# Side-chain requirements of a minibinder against a Cellulomonas AraC effector-binding domain

The starting design is a helical minibinder of 93 residues, modelled against an AraC effector-binding domain-containing protein from Cellulomonas, possibly a single domain of it.

Target: MDIEQVELPTTTVAVVHERVPMDALSAFYDRAYRQVQETLGAAGVPPTGPAIGWYGEMPSDTADVAAGFAVPPDAVVDGLELLTLAGGSAVVGVHRGPYDRLPDAWSTVVAWCREQGVQGRGDFWEEYVTDPDPGGDPEQNVTRLVLPLL

Starting design: SLVKKVLKLVKKMMKIARKLPKDDIAFVFVLYYAYNMLQDVLKKLEESEDADDEETKAEKKKLKKLLKKIEKYEEDGGENEEELDEIFDLLDQ

The predicted pose of the binder on its target:
Amino acid sequence: MDIEQVELPTTTVAVVHERVPMDALSAFYDRAYRQVQETLGAAGVPPTGPAIGWYGEMPSDTADVAAGFAVPPDAVVDGLELLTLAGGSAVVGVHRGPYDRLPDAWSTVVAWCREQGVQGRGDFWEEYVTDPDPGGDPEQNVTRLVLPLL
Amino acid sequence: SLVKKVLKLVKKMMKIARKLPKDDIAFVFVLYYAYNMLQDVLKKLEESEDADDEETKAEKKKLKKLLKKIEKYEEDGGENEEELDEIFDLLDQ
Repeated sequence: MDIEQVELPTTTVAVVHERVPMDALSAFYDRAYRQVQETLGAAGVPPTGPAIGWYGEMPSDTADVAAGFAVPPDAVVDGLELLTLAGGSAVVGVHRGPYDRLPDAWSTVVAWCREQGVQGRGDFWEEYVTDPDPGGDPEQNVTRLVLPLL
Repeated sequence: SLVKKVLKLVKKMMKIARKLPKDDIAFVFVLYYAYNMLQDVLKKLEESEDADDEETKAEKKKLKKLLKKIEKYEEDGGENEEELDEIFDLLDQ
């Protein structure tokens, strides 16, 4: 797994943002991405990047989560929240493989951070570079794991 | 004291981790943030003017032991109950 420390630009993400129980997270993502895609489509606002799943803090029995797409920083989208993901130093891991191995991939990223002596700032997110294809090979999915640093 | 406050918070975090599925991203991050909090307070003790004080030395030794045990617990997949019991024993001292 490729892991490196990089400098990220500041990005704007159009999202549905909620605090949800951990056992409701899958249902939240299904509803949230559908709502964001429909709203952006109706507004004529093109996404500028892949789907993003963002966590605002350490999860517990609930999670502070946002699901959506990057948009131009001056976009106006009624019915969605515009979330600013502040740029700066971050650790990025590139996971190639099924989504059900993402927790193992995150474990690798945080072990790398521990070895390097760097710490996350609190929030973190996934960028789903490849869209799931019902007829495709899950081993070819590409997900970027992004941990912004203090 | 700062060390006592951090140990109480880490104990709460480890109780959460115990209840979480071990293949859940939440488990990974709860352990990571608990580790970071212990690391931060250890760094502060190492940089303090009282670093050679006997009480401070004992606190640093306990924090270093906790860091190693949490790392081992994660490496073993969070399924080793004896390792987890040892972590709680240290947190309760």

The binder's second helix makes most of the contact. Its Val28, Phe29 and Tyr32 cover a hydrophobic patch around target Trp106 and Val110, while Tyr32 and Tyr33 hydrogen-bond to the backbone of the target stretch from Val118 to Gly122. On the third helix, Glu74 forms a salt bridge with target Arg114.

Every structure, and every gain, loss or tie described here, is computed rather than measured. Each candidate is compared with the parent sequence, the best design up to that point.

## 1. D23M/A26F/V28G

As a result of D23M/A26F/V28G, predicted affinity falls sharply, and no reliable complex emerges. Glycine removes the side chain resting on target Trp106, Ser107 and Val110 and tends to destabilize helices, making V28G a plausible but unproven cause.

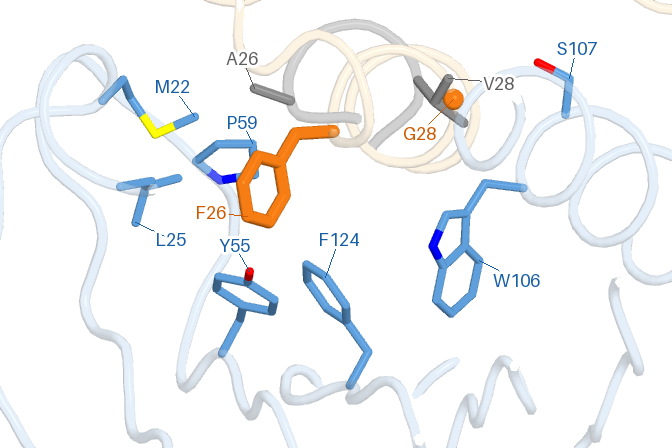
A26F and V28G near target Pro59, Trp106 and Ser107, with old side chains gray, new ones orange and target residues blue. In every panel, a dashed line is a polar contact in that particular model; some don't hold up in repeat predictions, and the text doesn't count them.

## 2. D24M/F29W/V30F

The D24M/F29W/V30F change seems to hurt badly, leaving the modelled placement uncertain. Binder Phe29 sits against target Trp106, Val110, Phe124 and Leu147, and Val30 against Met58. Enlarging both may overfill the interface.

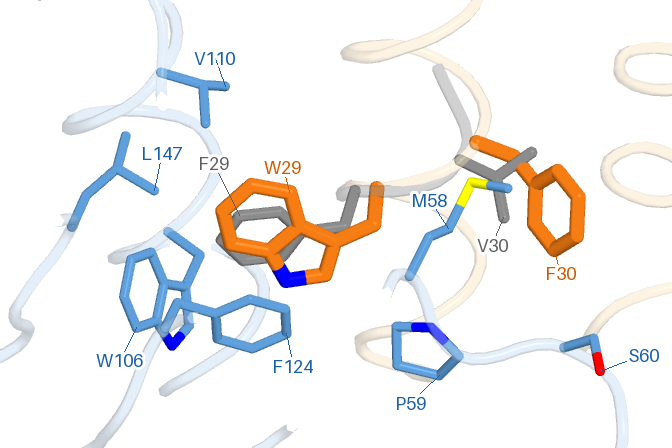
F29W and V30F with target Met58, Trp106 and Phe124.

## 3. F29R/V30M/E74Y

Against the parent sequence, F29R/V30M/E74Y is predicted to bind far worse, with no dependable docking. Arginine would bring charge into the hydrophobic patch, and tyrosine cannot replace the salt bridge to target Arg114.

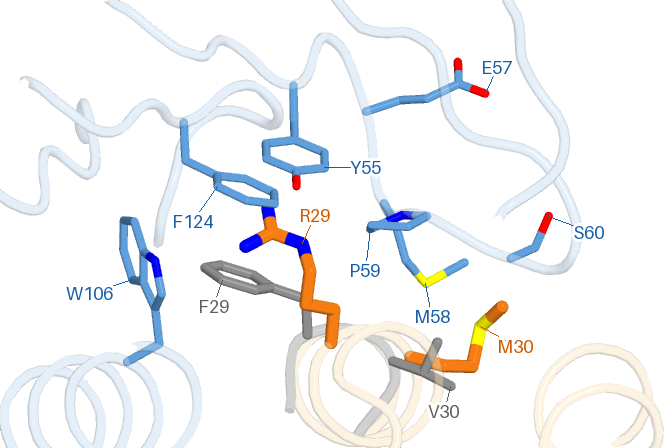
F29R and V30M overlaid on the parent's pose, near target Met58, Trp106 and Phe124.

## 4. D24S/Q39D

Following D24S/Q39D, predicted binding is enhanced, and this candidate becomes the parent sequence. The swapped positions only graze the target, at Pro103 and Gln119. Elsewhere, binder Leu20, Ile25 and Ala26 gain contact with target Ser60, Pro103 and Met22, respectively, suggesting that the binder's loop region settles more closely.

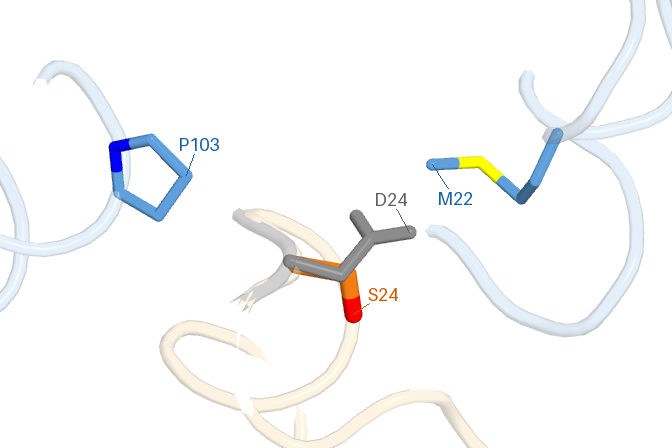
D24S beside target Met22 and Pro103.

## 5. S24D/N36S

With S24D/N36S, computed affinity decreases. Binder Ser36 still meets target Gln119, as asparagine did, but Asp40 loses its hydrogen bond to that residue and Leu20 leaves target Ser60. Either swap could be responsible.

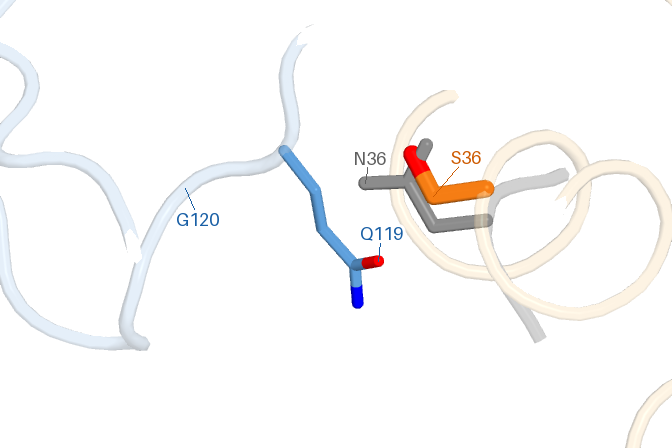
N36S beside target Gln119 and Gly120.

## 6. V30A/Y33F

The V30A/Y33F change appears to weaken modelled binding. Binder Ala30 scarcely reaches target Met58, which valine packed against. Phe33 keeps the tyrosine's packing but lacks the hydroxyl that bonded to the backbone of target Gly122.

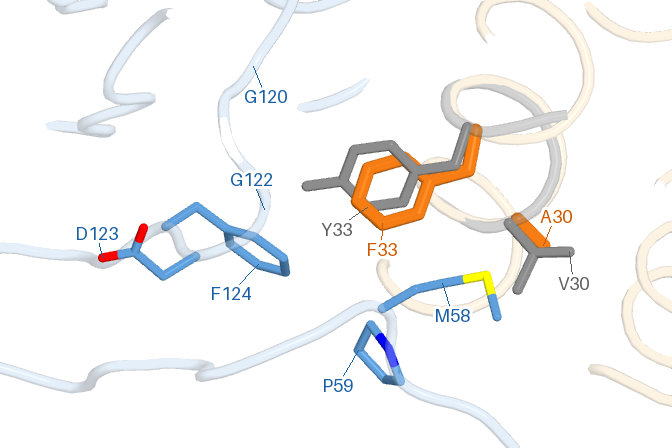
V30A and Y33F with target Met58 and Gly122.

## 7. D39W/E74D

The D39W/E74D candidate is judged about equivalent to the parent sequence in predicted binding and is not retained. Binder position 39 only brushes target Gln119 with either residue, and the shorter Asp74 preserves the salt bridge to target Arg114.

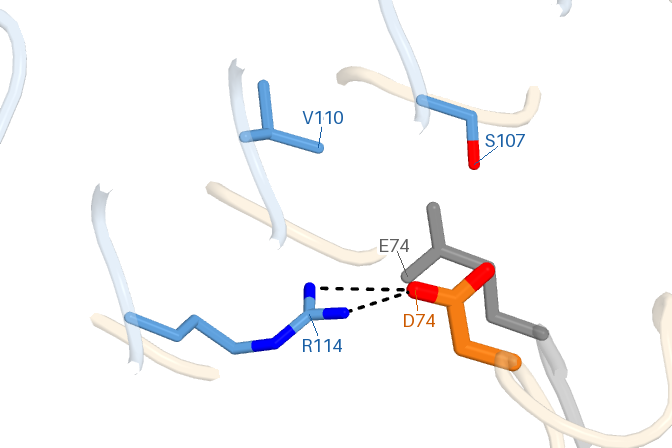
E74D near target Arg114.

## 8. I25T/Y32F/N36Q

After I25T/Y32F/N36Q, computed binding improves, and all three swaps are carried forward. Binder Thr25 stays on target Trp106 and Phe124 but leaves Pro103. Phe32 gives up the tyrosine's hydrogen bonds to the backbone of target Val118 and Gly120 while still covering Val110, Cys113 and Leu147. The longer Gln36 now bonds to that Gly120 backbone, perhaps compensating.

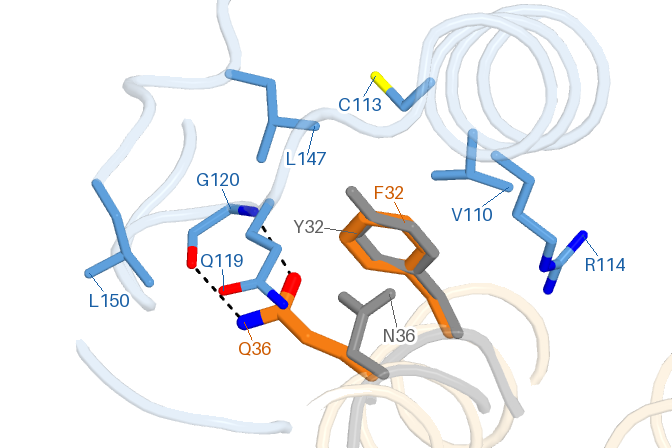
Y32F and N36Q with target Val110, Cys113, Gly120 and Leu147.

## 9. L20M/V30I/Q36K

As a result of L20M/V30I/Q36K, predicted affinity drops steeply. Binder Lys36 hydrogen-bonds to target Gln119 instead of the Gly120 backbone, and Tyr33 loses its packing on that glycine and Gly122. Met20 moves from target Met22 to Pro59 and Ser60, while Ile30 makes only faint contact with Pro59. The new contacts apparently cannot offset the losses.

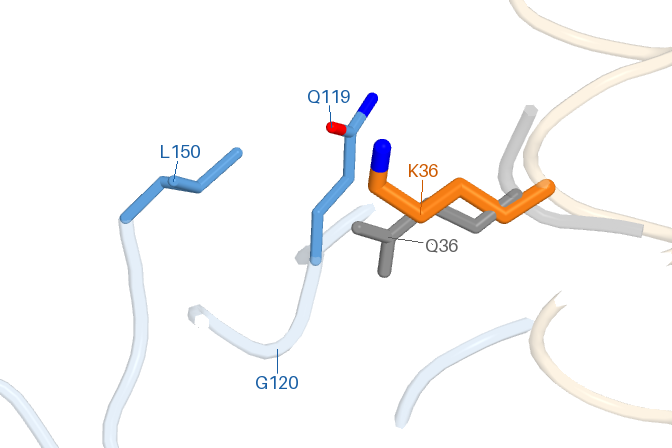
Q36K beside target Gln119 and Gly120.

## 10. T25S/L31F/Y33P

The T25S/L31F/Y33P change seems very damaging, and the prediction yields no trustworthy complex. Proline is the likeliest cause, since it disrupts helices and removes the ring lying on target Met58, Gly120 and Gly122. Serine also trims the side chain facing target Trp106, whereas binder Leu31 had no steady contact to lose.

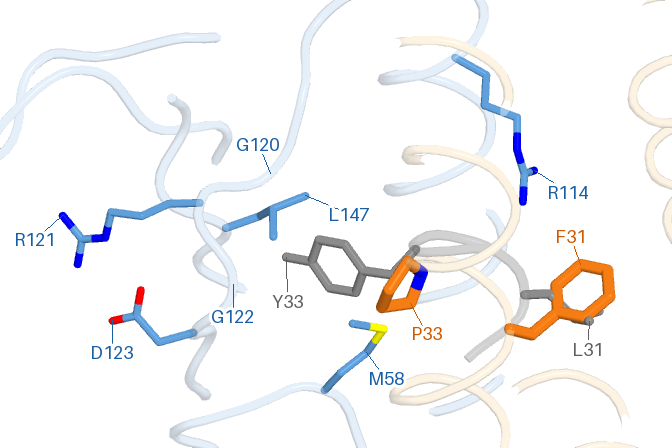
L31F and Y33P overlaid on the parent's pose, near target Met58, Gly120 and Gly122.

## 11. D23N/A26Y/F29M

Compared with the parent sequence, D23N/A26Y/F29M is predicted to bind better and replaces it. Where alanine touched target Met22 and Pro59, Tyr26 spans Met22, Tyr55, Met58 and Ala63. The flexible Met29 holds target Trp106, Val110 and Phe124, exchanging Leu147 for Met58, while binder Asn23 remains peripheral. Broader hydrophobic coverage probably contributes, though no swap is tested alone.

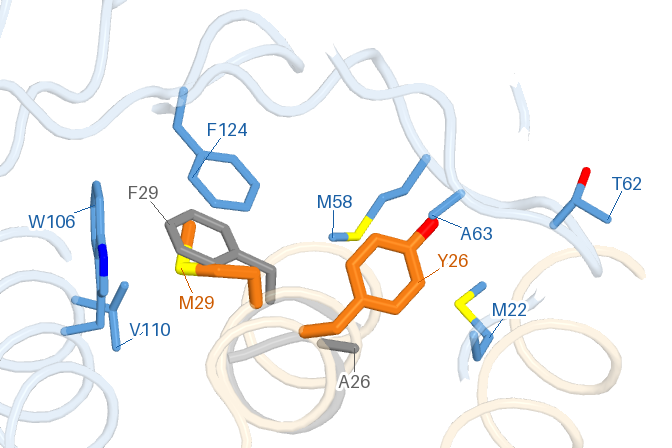
A26Y and F29M with target Met22, Met58, Ala63 and Trp106.

## 12. L20H/M29Q/Y33F

Following L20H/M29Q/Y33F, predicted binding is greatly reduced and the binder's position becomes uncertain. Glutamine resembles methionine in size but would put a polar amide against target Trp106 and Phe124. Histidine likewise adds polarity beside target Met22, and Phe33 cannot bond to target Gly122 as tyrosine does.

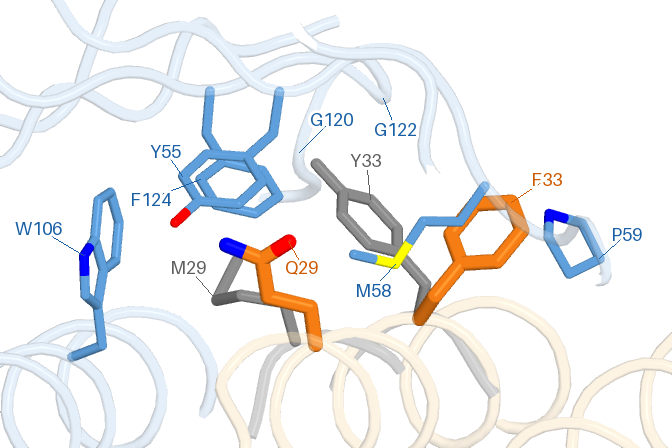
M29Q and Y33F overlaid on the parent's pose, near target Trp106, Gly122 and Phe124.

## 13. D40A/E71D/E74D

With D40A/E71D/E74D, computed affinity holds, and the parent sequence stays. The salt bridge to target Arg114 passes from binder position 74 to Asp71, suggesting that either position can supply the charge. Binder Asp40 had little contact to lose.

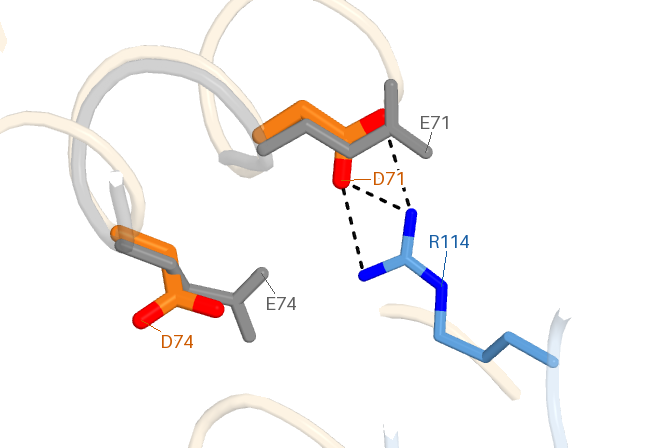
E71D and E74D around target Arg114.

## 14. N23D/S24D/K43R

The N23D/S24D/K43R change seems to hurt predicted binding. Both aspartates merely skim target Pro103, and Arg43 hardly reaches the target. However, binder Thr25 leaves target Phe124 and Met29 leaves Met58, so added charge in the loop may shift the adjoining helix.

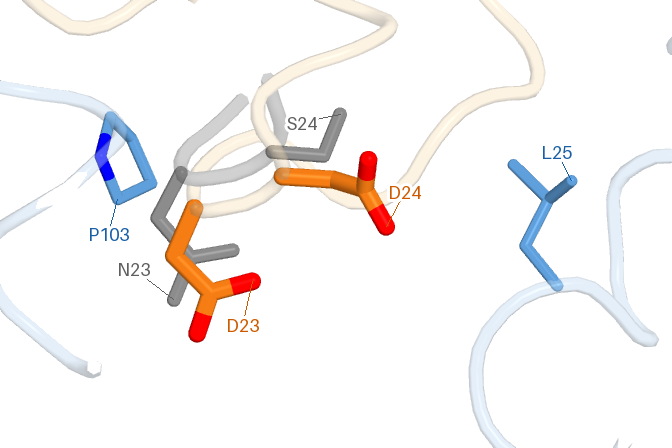
N23D and S24D near target Leu25 and Pro103.

## 15. L9I/V30A/E74L

The L9I/V30A/E74L candidate is judged worse than the parent sequence in modelled binding. Each swap gives something up: Ile9 loses target Pro59, Ala30 recedes from Met58, and the uncharged Leu74 cannot pair with Arg114.

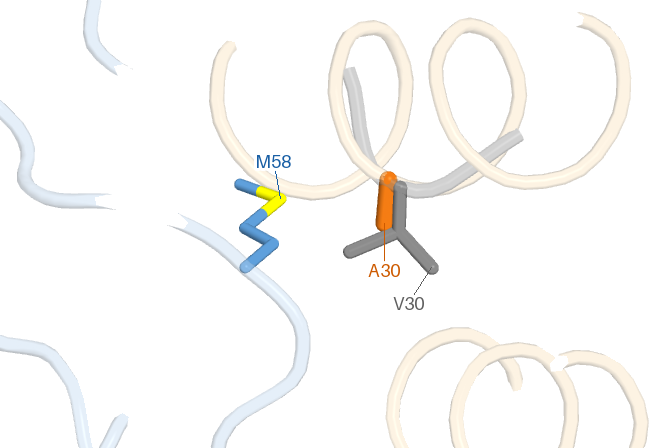
V30A beside target Met58.

## 16. L20F/F32A

After L20F/F32A, computed binding is reduced. Binder Phe20 keeps the leucine's contact with target Met22, but Ala32 retains only Val110, uncovering Cys113 and Leu147. Losing the ring at position 32 is the likelier cause.

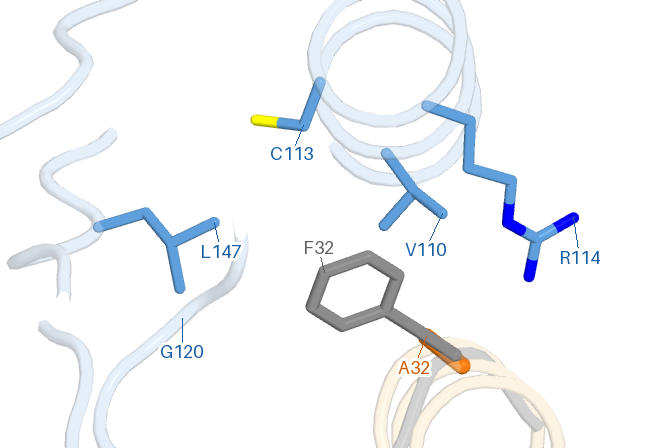
F32A with target Val110, Cys113 and Leu147.

## 17. S24D/Y26F/Y33E

With S24D/Y26F/Y33E, predicted affinity holds, and the parent sequence is kept. Binder Asp24 remains marginal, and Phe26 covers much the same surface as tyrosine, trading target Met58 for Leu25. Glu33 abandons target Gly120 and Gly122 for Met58, while binder Glu71 gains a salt bridge to Arg114. The Gly122 hydrogen bond thus appears dispensable in this setting.

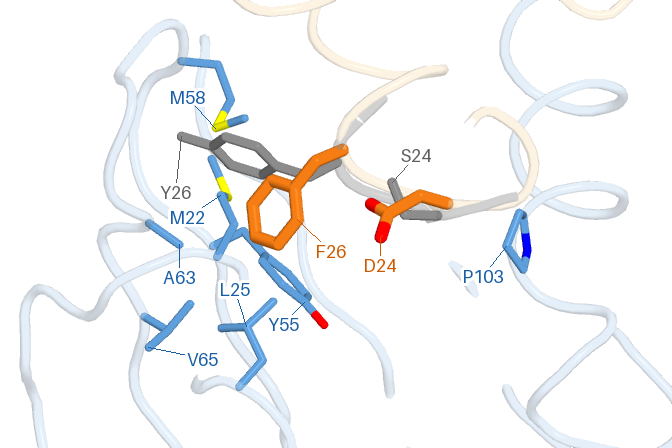
S24D and Y26F with target Met22, Leu25, Tyr55 and Pro103.

## The resulting design and the target's preferences

The best design is candidate 11, which carries D23N/D24S/I25T/A26Y/F29M/Y32F/N36Q/Q39D. It is predicted to bind far better than the start, with a confidently modelled interface.

Final design: SLVKKVLKLVKKMMKIARKLPKNSTYFVMVLFYAYQMLDDVLKKLEESEDADDEETKAEKKKLKKLLKKIEKYEEDGGENEEELDEIFDLLDQ

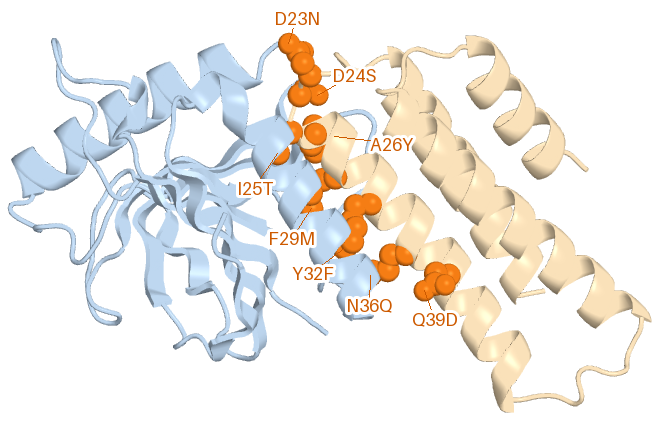
The final complex, with the target pale blue, the binder pale orange and side chains that differ from the start as orange spheres.

The predictions favor a largely hydrophobic face on the binder's second helix. This means an aromatic ring at position 26 against target Met22 and Tyr55, methionine or phenylalanine at 29 against Trp106 and Phe124, and a ring at 32 over Val110, Cys113 and Leu147. Valine is favored at binder positions 28 and 30.

Around this core, they favor Gln36 reaching the backbone of target Gly120 and an acid at binder position 71 or 74 facing Arg114. Binder Tyr33 suits the surface at target Gly122, although glutamate is tolerated in one combination. Neutral residues at binder positions 23 and 24 are a weaker preference.

The predictions disfavor polar, charged or oversized residues at binder position 29, alanine at 30 or 32, and glycine or proline within the binding helix. Because every candidate combines swaps, these preferences remain inferences.